# Recognition of a TNFR-Cys domain-containing protein by a minibinder

Target, a TNFR-Cys domain-containing protein from Euteleostomi: MDCSQTQYYLSGDCHPCLQCGPGQELSEDCGYGSGWSASCIPCSVKTYKEGWGYHNCKFCQSCKRINRHQKSLCTSKSNAICGECLPGFYSKTRMDGLQELECMPCGPSSTTEQQCSRKSQKSLAQD

Starting minibinder, 87 residues: EIRITAYASLTFDDDEDARERLRELLSDGPPEFEVEANGKDYEIRIRDFGDYVRLLIFDADGNKLVAIDADDIEDIPDSIRFWLSEQ

Predicted starting complex, target first:
């Protein structure tokens, strides 16, 4: 008997995998017959899960790593929210026309970017 | 068990090139490939569950280091890049 993507095999039958709620994920993969002993465990650090479901936790977004202001912190139940590029950085457009999440440092090759104007760069902290 | 296995080795000197190469590999390529970063080899596997995808990363000894989901395959290149940069 072949169990579905959301079922595990036990004692001759297929059973539905456990669904975990916000801030939790399965302790082991479940589905296609595997996972009879899976249980819900907390998301790992720097991961989150907002709703119920079979999926695991997702990586928290790091605003600092992508050179953006932090609007909200990541919790086990909600992702971080990032804002505009930090002073001294600009938002680059992807080849498909969408904006890259990661802001790039201003420099000689970015002098035409409005975000790299002298006014925008004055907010950088002095060392 | 049906498995698509292929080997691709990626070295990253340029973050922009790495992002584009990962996007290209994932759009046409196998669900499994190897990446070298910071002198270490990792095996990456991606499983598609329809509504979400799962990123799995193993070290050279086969230990699972990452089991994380994303809503869209488009999020996977950055997830790989950022995780590798922390290693």
């Amino acid at each position: 008997m072949d169990c579905s993507q959301t079922q595990y095999y036990l004692s001759g039958d297929c059973h539905p995998c456990l669904q975990c709620g916000p801030g939790q994920e399965l302790s082991e993969d479940c589905g296609y017959g595997s996972g009879w002993s899976a249980s819900c465990i907390p998301c790992s650090v720097k991961t989150y899960k907002e709703g119920w479901g079979y999926h695991n936790c997702k990586f928290c977004q790091s605003c600092k790593r992508i050179n953006r202001h932090q609007k909200s912190l990541c919790t086990s139940k909600s992702n971080a929210i990032c804002g505009e590029c930090l002073p001294g950085f600009y938002s680059k457009t992807r080849m498909d026309g969408l904006q890259e999440l990661e802001c790039m440092p201003c420099g000689p090759s970015s002098t035409t970017e409005q975000q790299c104007s002298r006014k925008s760069q004055k907010s950088l902290a002095q060392d | 068990e049906i498995r698509i296995t292929a080997y691709a080795s990626l070295t990253f000197d340029d973050d922009e090139d790495a992002r584009e190469r990962l996007r290209e590999l994932l759009s046409d390529g196998p669900p499994e490939f190897e990446v070298e970063a910071n002198g270490k080899d990792y095996e990456i596997r991606i499983r598609d569950f329809g509504d979400y995808v799962r990123l799995l990363i193993f070290d050279a000894d086969g230990n699972k280091l990452v089991a994380i989901d994303a809503d869209d395959i488009e999020d996977i290149p950055d997830s790989i890049r950022f995780w590798l940069s922390e290693q």

The site centres on target loop residues H55 to F59, which the binder meets with its fourth strand. Around this pairing, binder loops touch target Q5, H55 and K58, the third strand reaches target D29, and two helices contact target R65 and a patch from R94 to E102.

All structures and outcomes here are model predictions, not experimental results. Each round alters the current lead, initially the starting design, and is compared with it.

## Round 1: R54V+F82W+E86H

The predicted outcome of R54V+F82W+E86H for target engagement is a large loss. In the lead, binder R54 forms a salt bridge with target D29, while F82 and E86 hold target R65 by packing and charge. The variant gives up both charges and has no reliable pose, so blame cannot be apportioned.

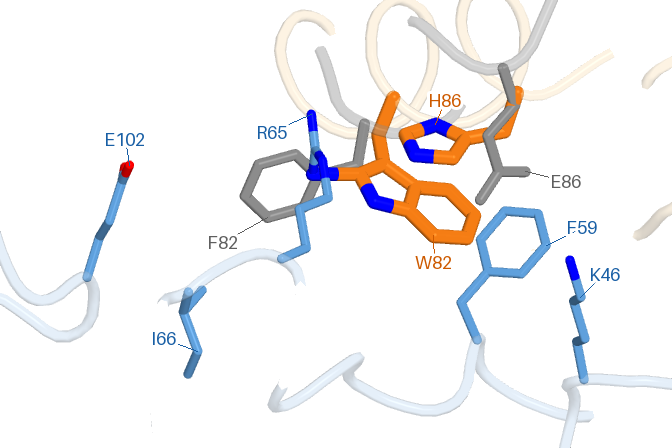
F82W and E86H near target R65 and I66, with old side chains gray, new ones orange and target residues blue. The close-ups each come from a single predicted structure, whose polar contacts are dashed; the description keeps to bonds found in a majority of the models.

## Round 2: E20Y+F49T+D71Q

In the E20Y+F49T+D71Q variant, the binder's modelled hold is far weaker. Binder E20 ordinarily rests on target M95, F49 on target Q5, and D71 pairs with target K58. Neutral glutamine cannot keep that salt bridge, and threonine offers less surface than phenylalanine, but no dependable complex emerges to show what matters.

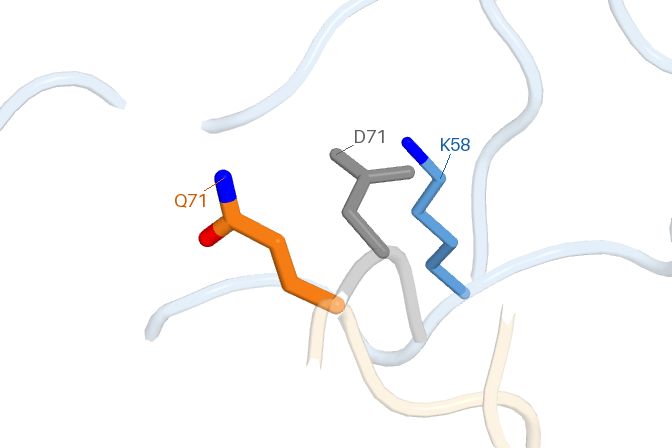
D71Q beside target K58, with the variant laid onto the earlier pose.

## Round 3: R23L+Y52F+I68A

Following R23L+Y52F+I68A, the complex is predicted to be much less stable. Binder I68, on the fourth strand, lies against target T47, C57, K58 and F59, and alanine removes most of its bulk. R23L also sacrifices a salt bridge to target E100, and Y52F removes a hydroxyl beside target H55. The resulting placement is uncertain.

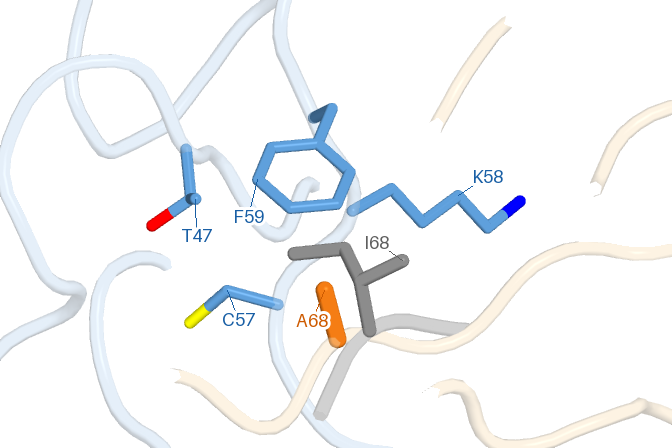
I68A with target T47, C57, K58 and F59.

## Round 4: E20P+R23L+I68A

Our model suggests that E20P+R23L+I68A severely hinders recognition. The binder shifts, A68 retains only target F59, and binder F49 leaves target Q5. Positions 20 and 23 lose steady contact with the target, and proline may also distort their helix.

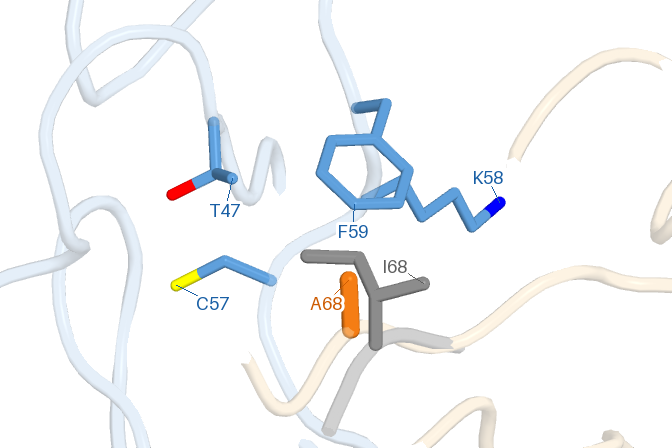
I68A amid target T47 and C57 to F59.

## Round 5: E16A+N38R+F49Y

If E16A+N38R+F49Y is made, the binder is expected to bind worse. Tyrosine keeps the packing and backbone hydrogen bond that binder F49 makes with target Q5. Position 16 loses only a glancing touch on target K92, and position 38 makes no steady contact either way. These contacts do not explain the decline.

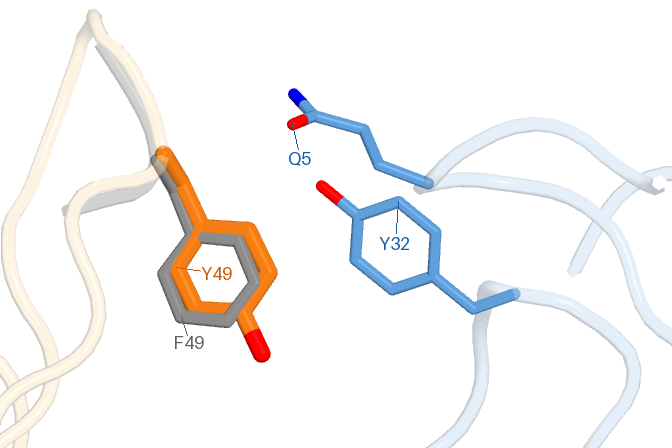
F49Y near target Q5 and Y32.

## Round 6: D69R+S79T+F82M

For D69R+S79T+F82M, the computed outcome is a large loss of engagement. Binder D69 packs against target H55 and N56 and hydrogen-bonds to the backbone of N56 and C57. Arginine reverses its charge and may be too long here. The other substitutions alter helix residues facing target F59 and R65, and without a trustworthy pose the effects are inseparable.

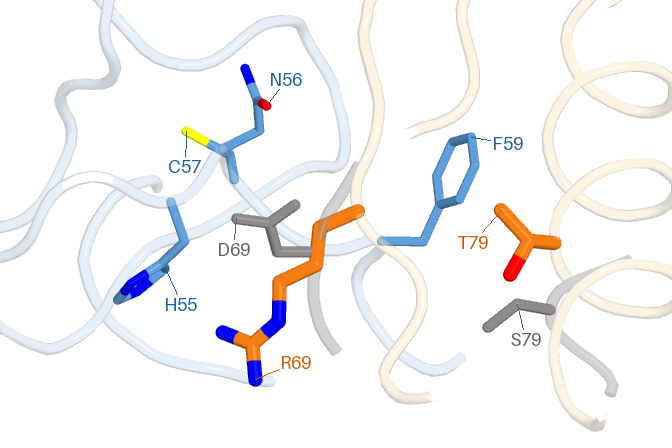
D69R and S79T with target H55, N56, C57 and F59.

## Round 7: K64H+I68V+F82E

In the K64H+I68V+F82E variant, the predicted hold is much weaker, and the binder finds no convincing position. Binder K64 only grazes target D29 in the lead. Valine trims the central packing residue, while glutamate replaces the ring lying on target R65 and I66 with a charge that may be costly to bury.

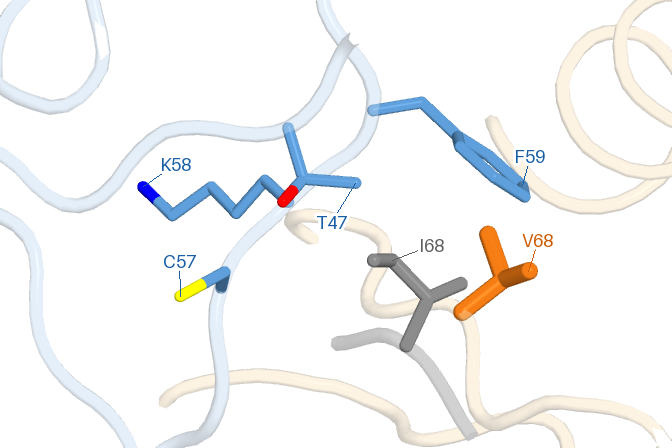
I68V near target T47 and F59, with the variant laid onto the earlier pose.

## Round 8: E74A+F82M+S85P

Following E74A+F82M+S85P, the modelled complex is less stable. All three lie in the binder's second helix. A74 cannot pair with target R94, P85 loses serine's hydrogen bond to target R65, and nearby S79 leaves target F59. The backbones of binder R81, M82 and L84 now bond to R65, apparently without compensating.

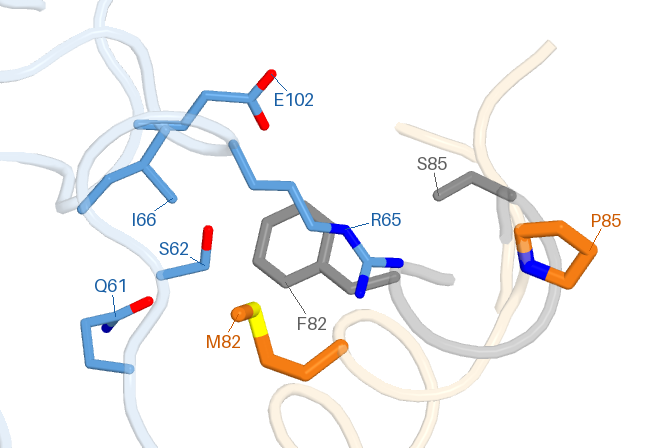
F82M and S85P near target S62, R65 and I66.

## Round 9: D71N+E74T+F82M

Our model suggests that D71N+E74T+F82M hinders recognition. At binder position 71, the salt bridge to target K58 becomes a hydrogen bond, and T74 loses target R94. M82 packs against target F59 in place of R65 and I66. Surrendering these charge pairs is a plausible cost, though neither is tested alone.

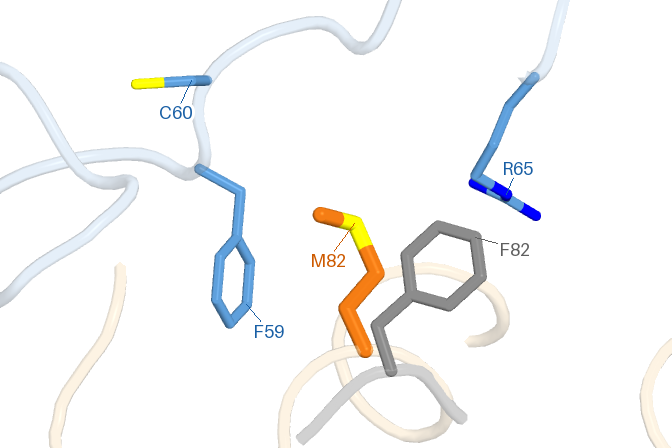
F82M near target F59, C60 and R65, with the old binder laid onto the new pose.

## Round 10: R19L+E20R+I68L

With R19L+E20R+I68L, the binder is expected to bind far worse. Leucine cannot keep binder R19's salt bridges to target E100 and E102, and E20R reverses a charge beside target M95. I68L keeps the volume but changes the branching at the central contact. The pose is too uncertain to identify a cause.

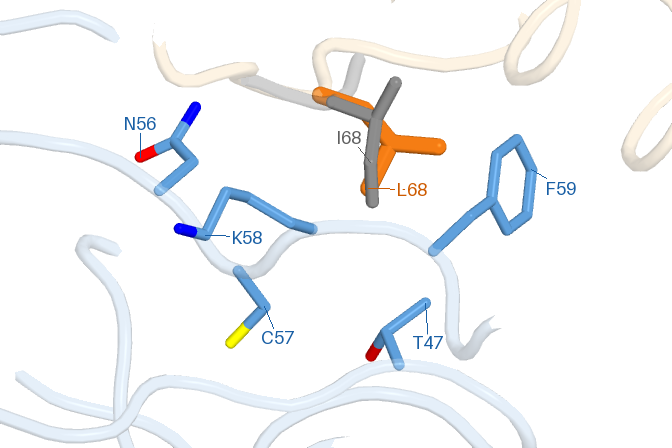
I68L with target T47 and N56 to F59.

## Round 11: K64R+A67S+I68A

The predicted outcome of K64R+A67S+I68A is improved engagement, and this variant becomes the current lead. The binder shifts. Where lysine merely brushed target D29, R64 forms a salt bridge with target E25, bonds to the backbone of L26 and packs against S27, a spread suited to arginine's broad guanidinium group. Binder S67 turns a faint contact with target N56 into a hydrogen bond, and R54 also settles against N56, although D69 leaves target H55.

A68 again contacts only target F59. It accompanied large losses in rounds 3 and 4, both with R23L, so its value probably depends on its partners. No single substitution can be credited.

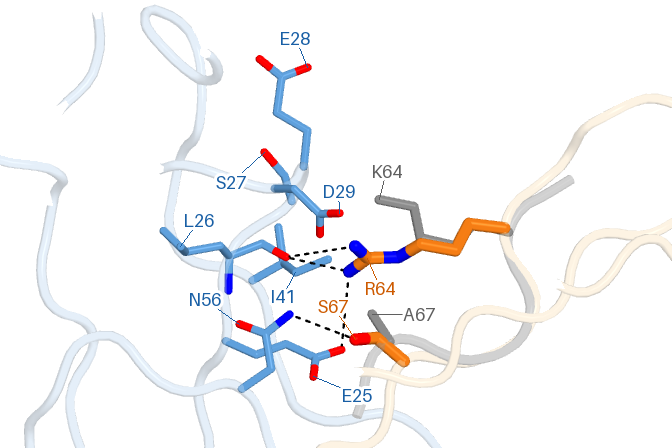
K64R and A67S near target E25, L26, S27 and N56, with the old binder laid onto the new pose.

## Round 12: F12I+F49R+R64K

In the F12I+F49R+R64K variant, the computed hold is weaker. Binder R49 gains a salt bridge to target D29 and a hydrogen bond to the C30 backbone, but stops packing against Q5. Position 12 stays out of contact. The restored K64 keeps none of arginine's interactions, which suggests that positive charge alone is insufficient there.

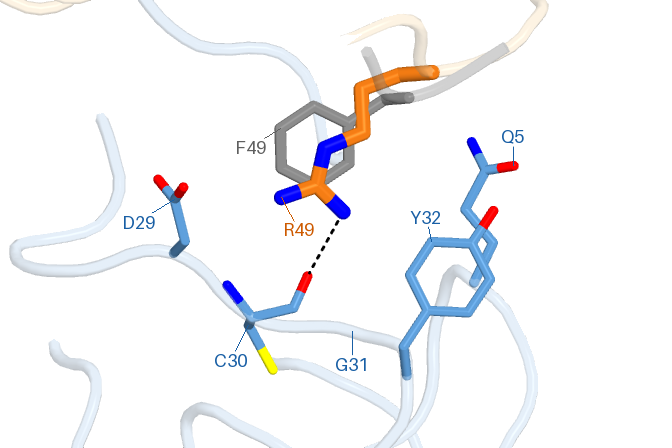
F49R with target Q5, D29, C30 and Y32.

## Round 13: D69L+S79L+F82W

Following D69L+S79L+F82W, the predicted complex is far less stable. Binder L69 pairs its backbone with target C57 and F59 but loses the hydrogen bond to N56. L79 still meets target F59, while W82 moves from target R65 to K46, C60 and S62. Elsewhere, binder R47 loses target D29 and F49 loses Q5, so the added bulk may disturb the wider fit.

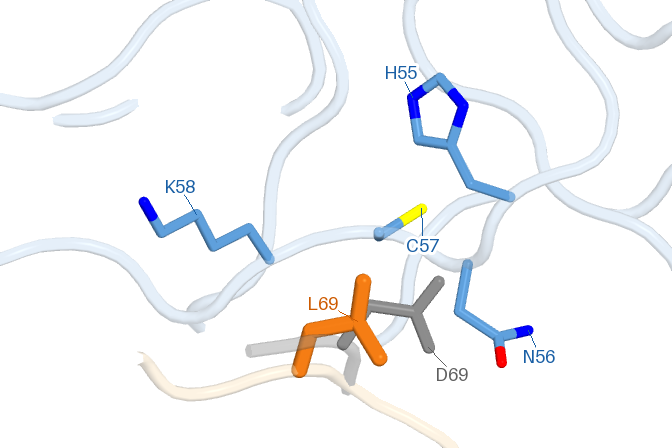
D69L beside target H55 to K58.

## Round 14: D51Y+R54K+S67N

Our model suggests that D51Y+R54K+S67N greatly hinders recognition, leaving no credible pose. Binder D51 has no steady partner, but R54 and S67 both contact target N56, and R54 also pairs with target D29. Lysine keeps the charge and asparagine the polarity, so side-chain shape may matter here.

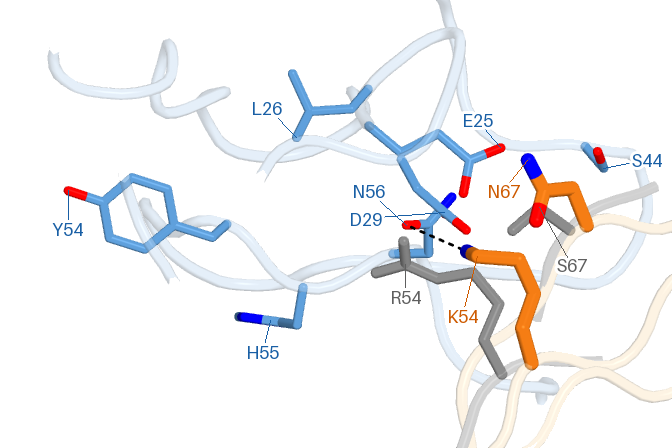
S67N and R54K near target D29 and N56.

## Round 15: E34L+L56K+S79G

If E34L+L56K+S79G is made, the binder is expected to bind better, and the variant becomes the current lead. On the binder's third strand, L56 scarcely reached target D29, whereas K56 forms a salt bridge with it. Position 34 makes no steady contact, and G79 only skims target F59, where serine packed.

Binder D69 regains target H55 and E86 pairs with target R65, while F49 and R64 stop packing against target Q5 and S27, respectively. The added charge pairing is a likely contributor, but is not isolated.

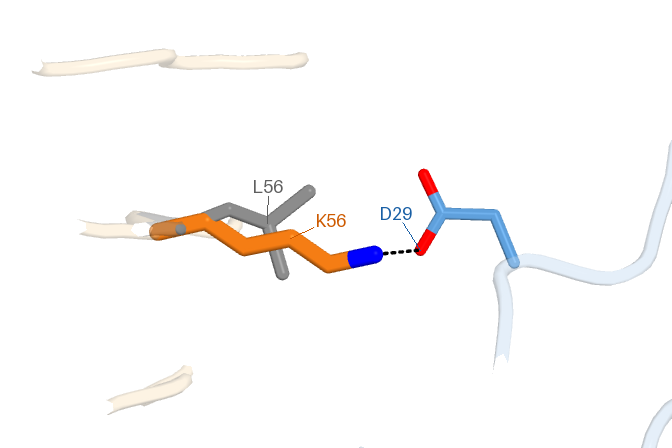
L56K beside target D29.

## Round 16: R64L+D69N+S85E

The modelled outcome of R64L+D69N+S85E is a large loss of engagement. Leucine cannot reproduce binder R64's polar bonds to target E25, L26 and S27. D69N removes a charge beside target H55 and N56, and S85E replaces a small hydrogen-bond partner of target R65. No reliable structure separates these effects.

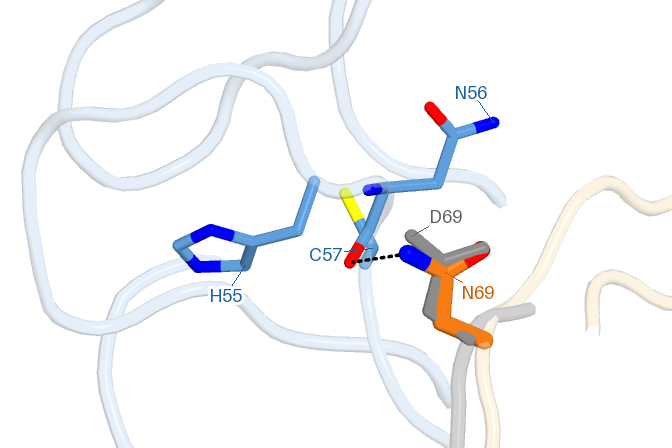
D69N with target H55, N56 and C57.

## Round 17: A6G+F49Y+G50D

In the A6G+F49Y+G50D variant, the predicted hold is weaker. Binder Y49 packs against target Q5 and Y32 but leaves D29, and the backbone hydrogen bond to Q5 passes to binder D50. Position 6 has no steady contact. Farther away, binder E86 loses target R65 while R81 approaches that like charge, which may contribute to the decline.

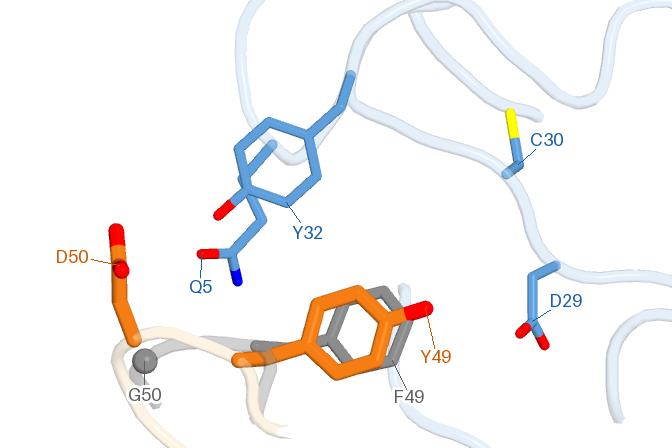
F49Y and G50D near target Q5, D29 and Y32.

## The resulting design

The best design comes from round 15 and carries E34L+L56K+K64R+A67S+I68A+S79G. It is predicted to bind better than the start, with a confidently modelled interface.

Final sequence: EIRITAYASLTFDDDEDARERLRELLSDGPPEFLVEANGKDYEIRIRDFGDYVRLKIFDADGNRLVSADADDIEDIPDGIRFWLSEQ

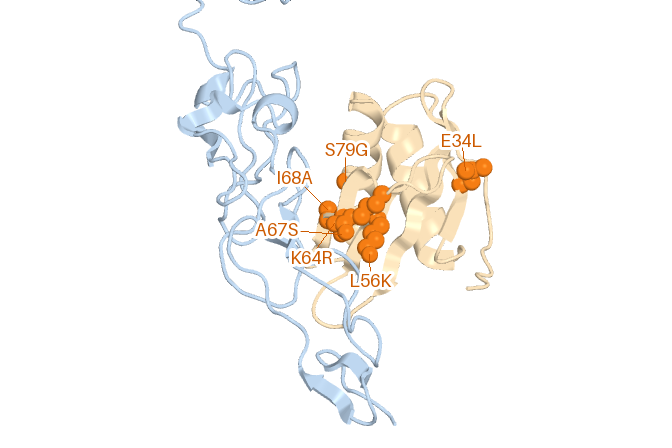
The final complex, with the target pale blue, the binder pale orange and side chains that differ from the start as orange spheres.

## What the target wants

The predictions favor positive side chains facing the target's acidic residues: binder R47, R54 and K56 around D29, and R64 reaching E25 and the adjacent backbone. At the centre, they favor a small polar residue at binder position 67 for target N56, and aspartate at 69, bonded to the backbone of N56 and C57. Target F59 takes nonpolar contacts from binder L55, V66, A68 and W83.

At the edges, the favored design sets binder F49 and Y52 against target Y32 and H55, D71 against target K58, and F82, S85 and E86 around target R65, with E86 also reaching K46.

Every variant that replaces binder R54, R64, D69, D71, F49 or F82 is predicted to bind worse, even when the replacement is chemically similar, as is each that introduces a helix proline. Because substitutions always come in groups, these are cautions about combinations. Alanine at 68, in particular, is favored only in the company of R64 and S67.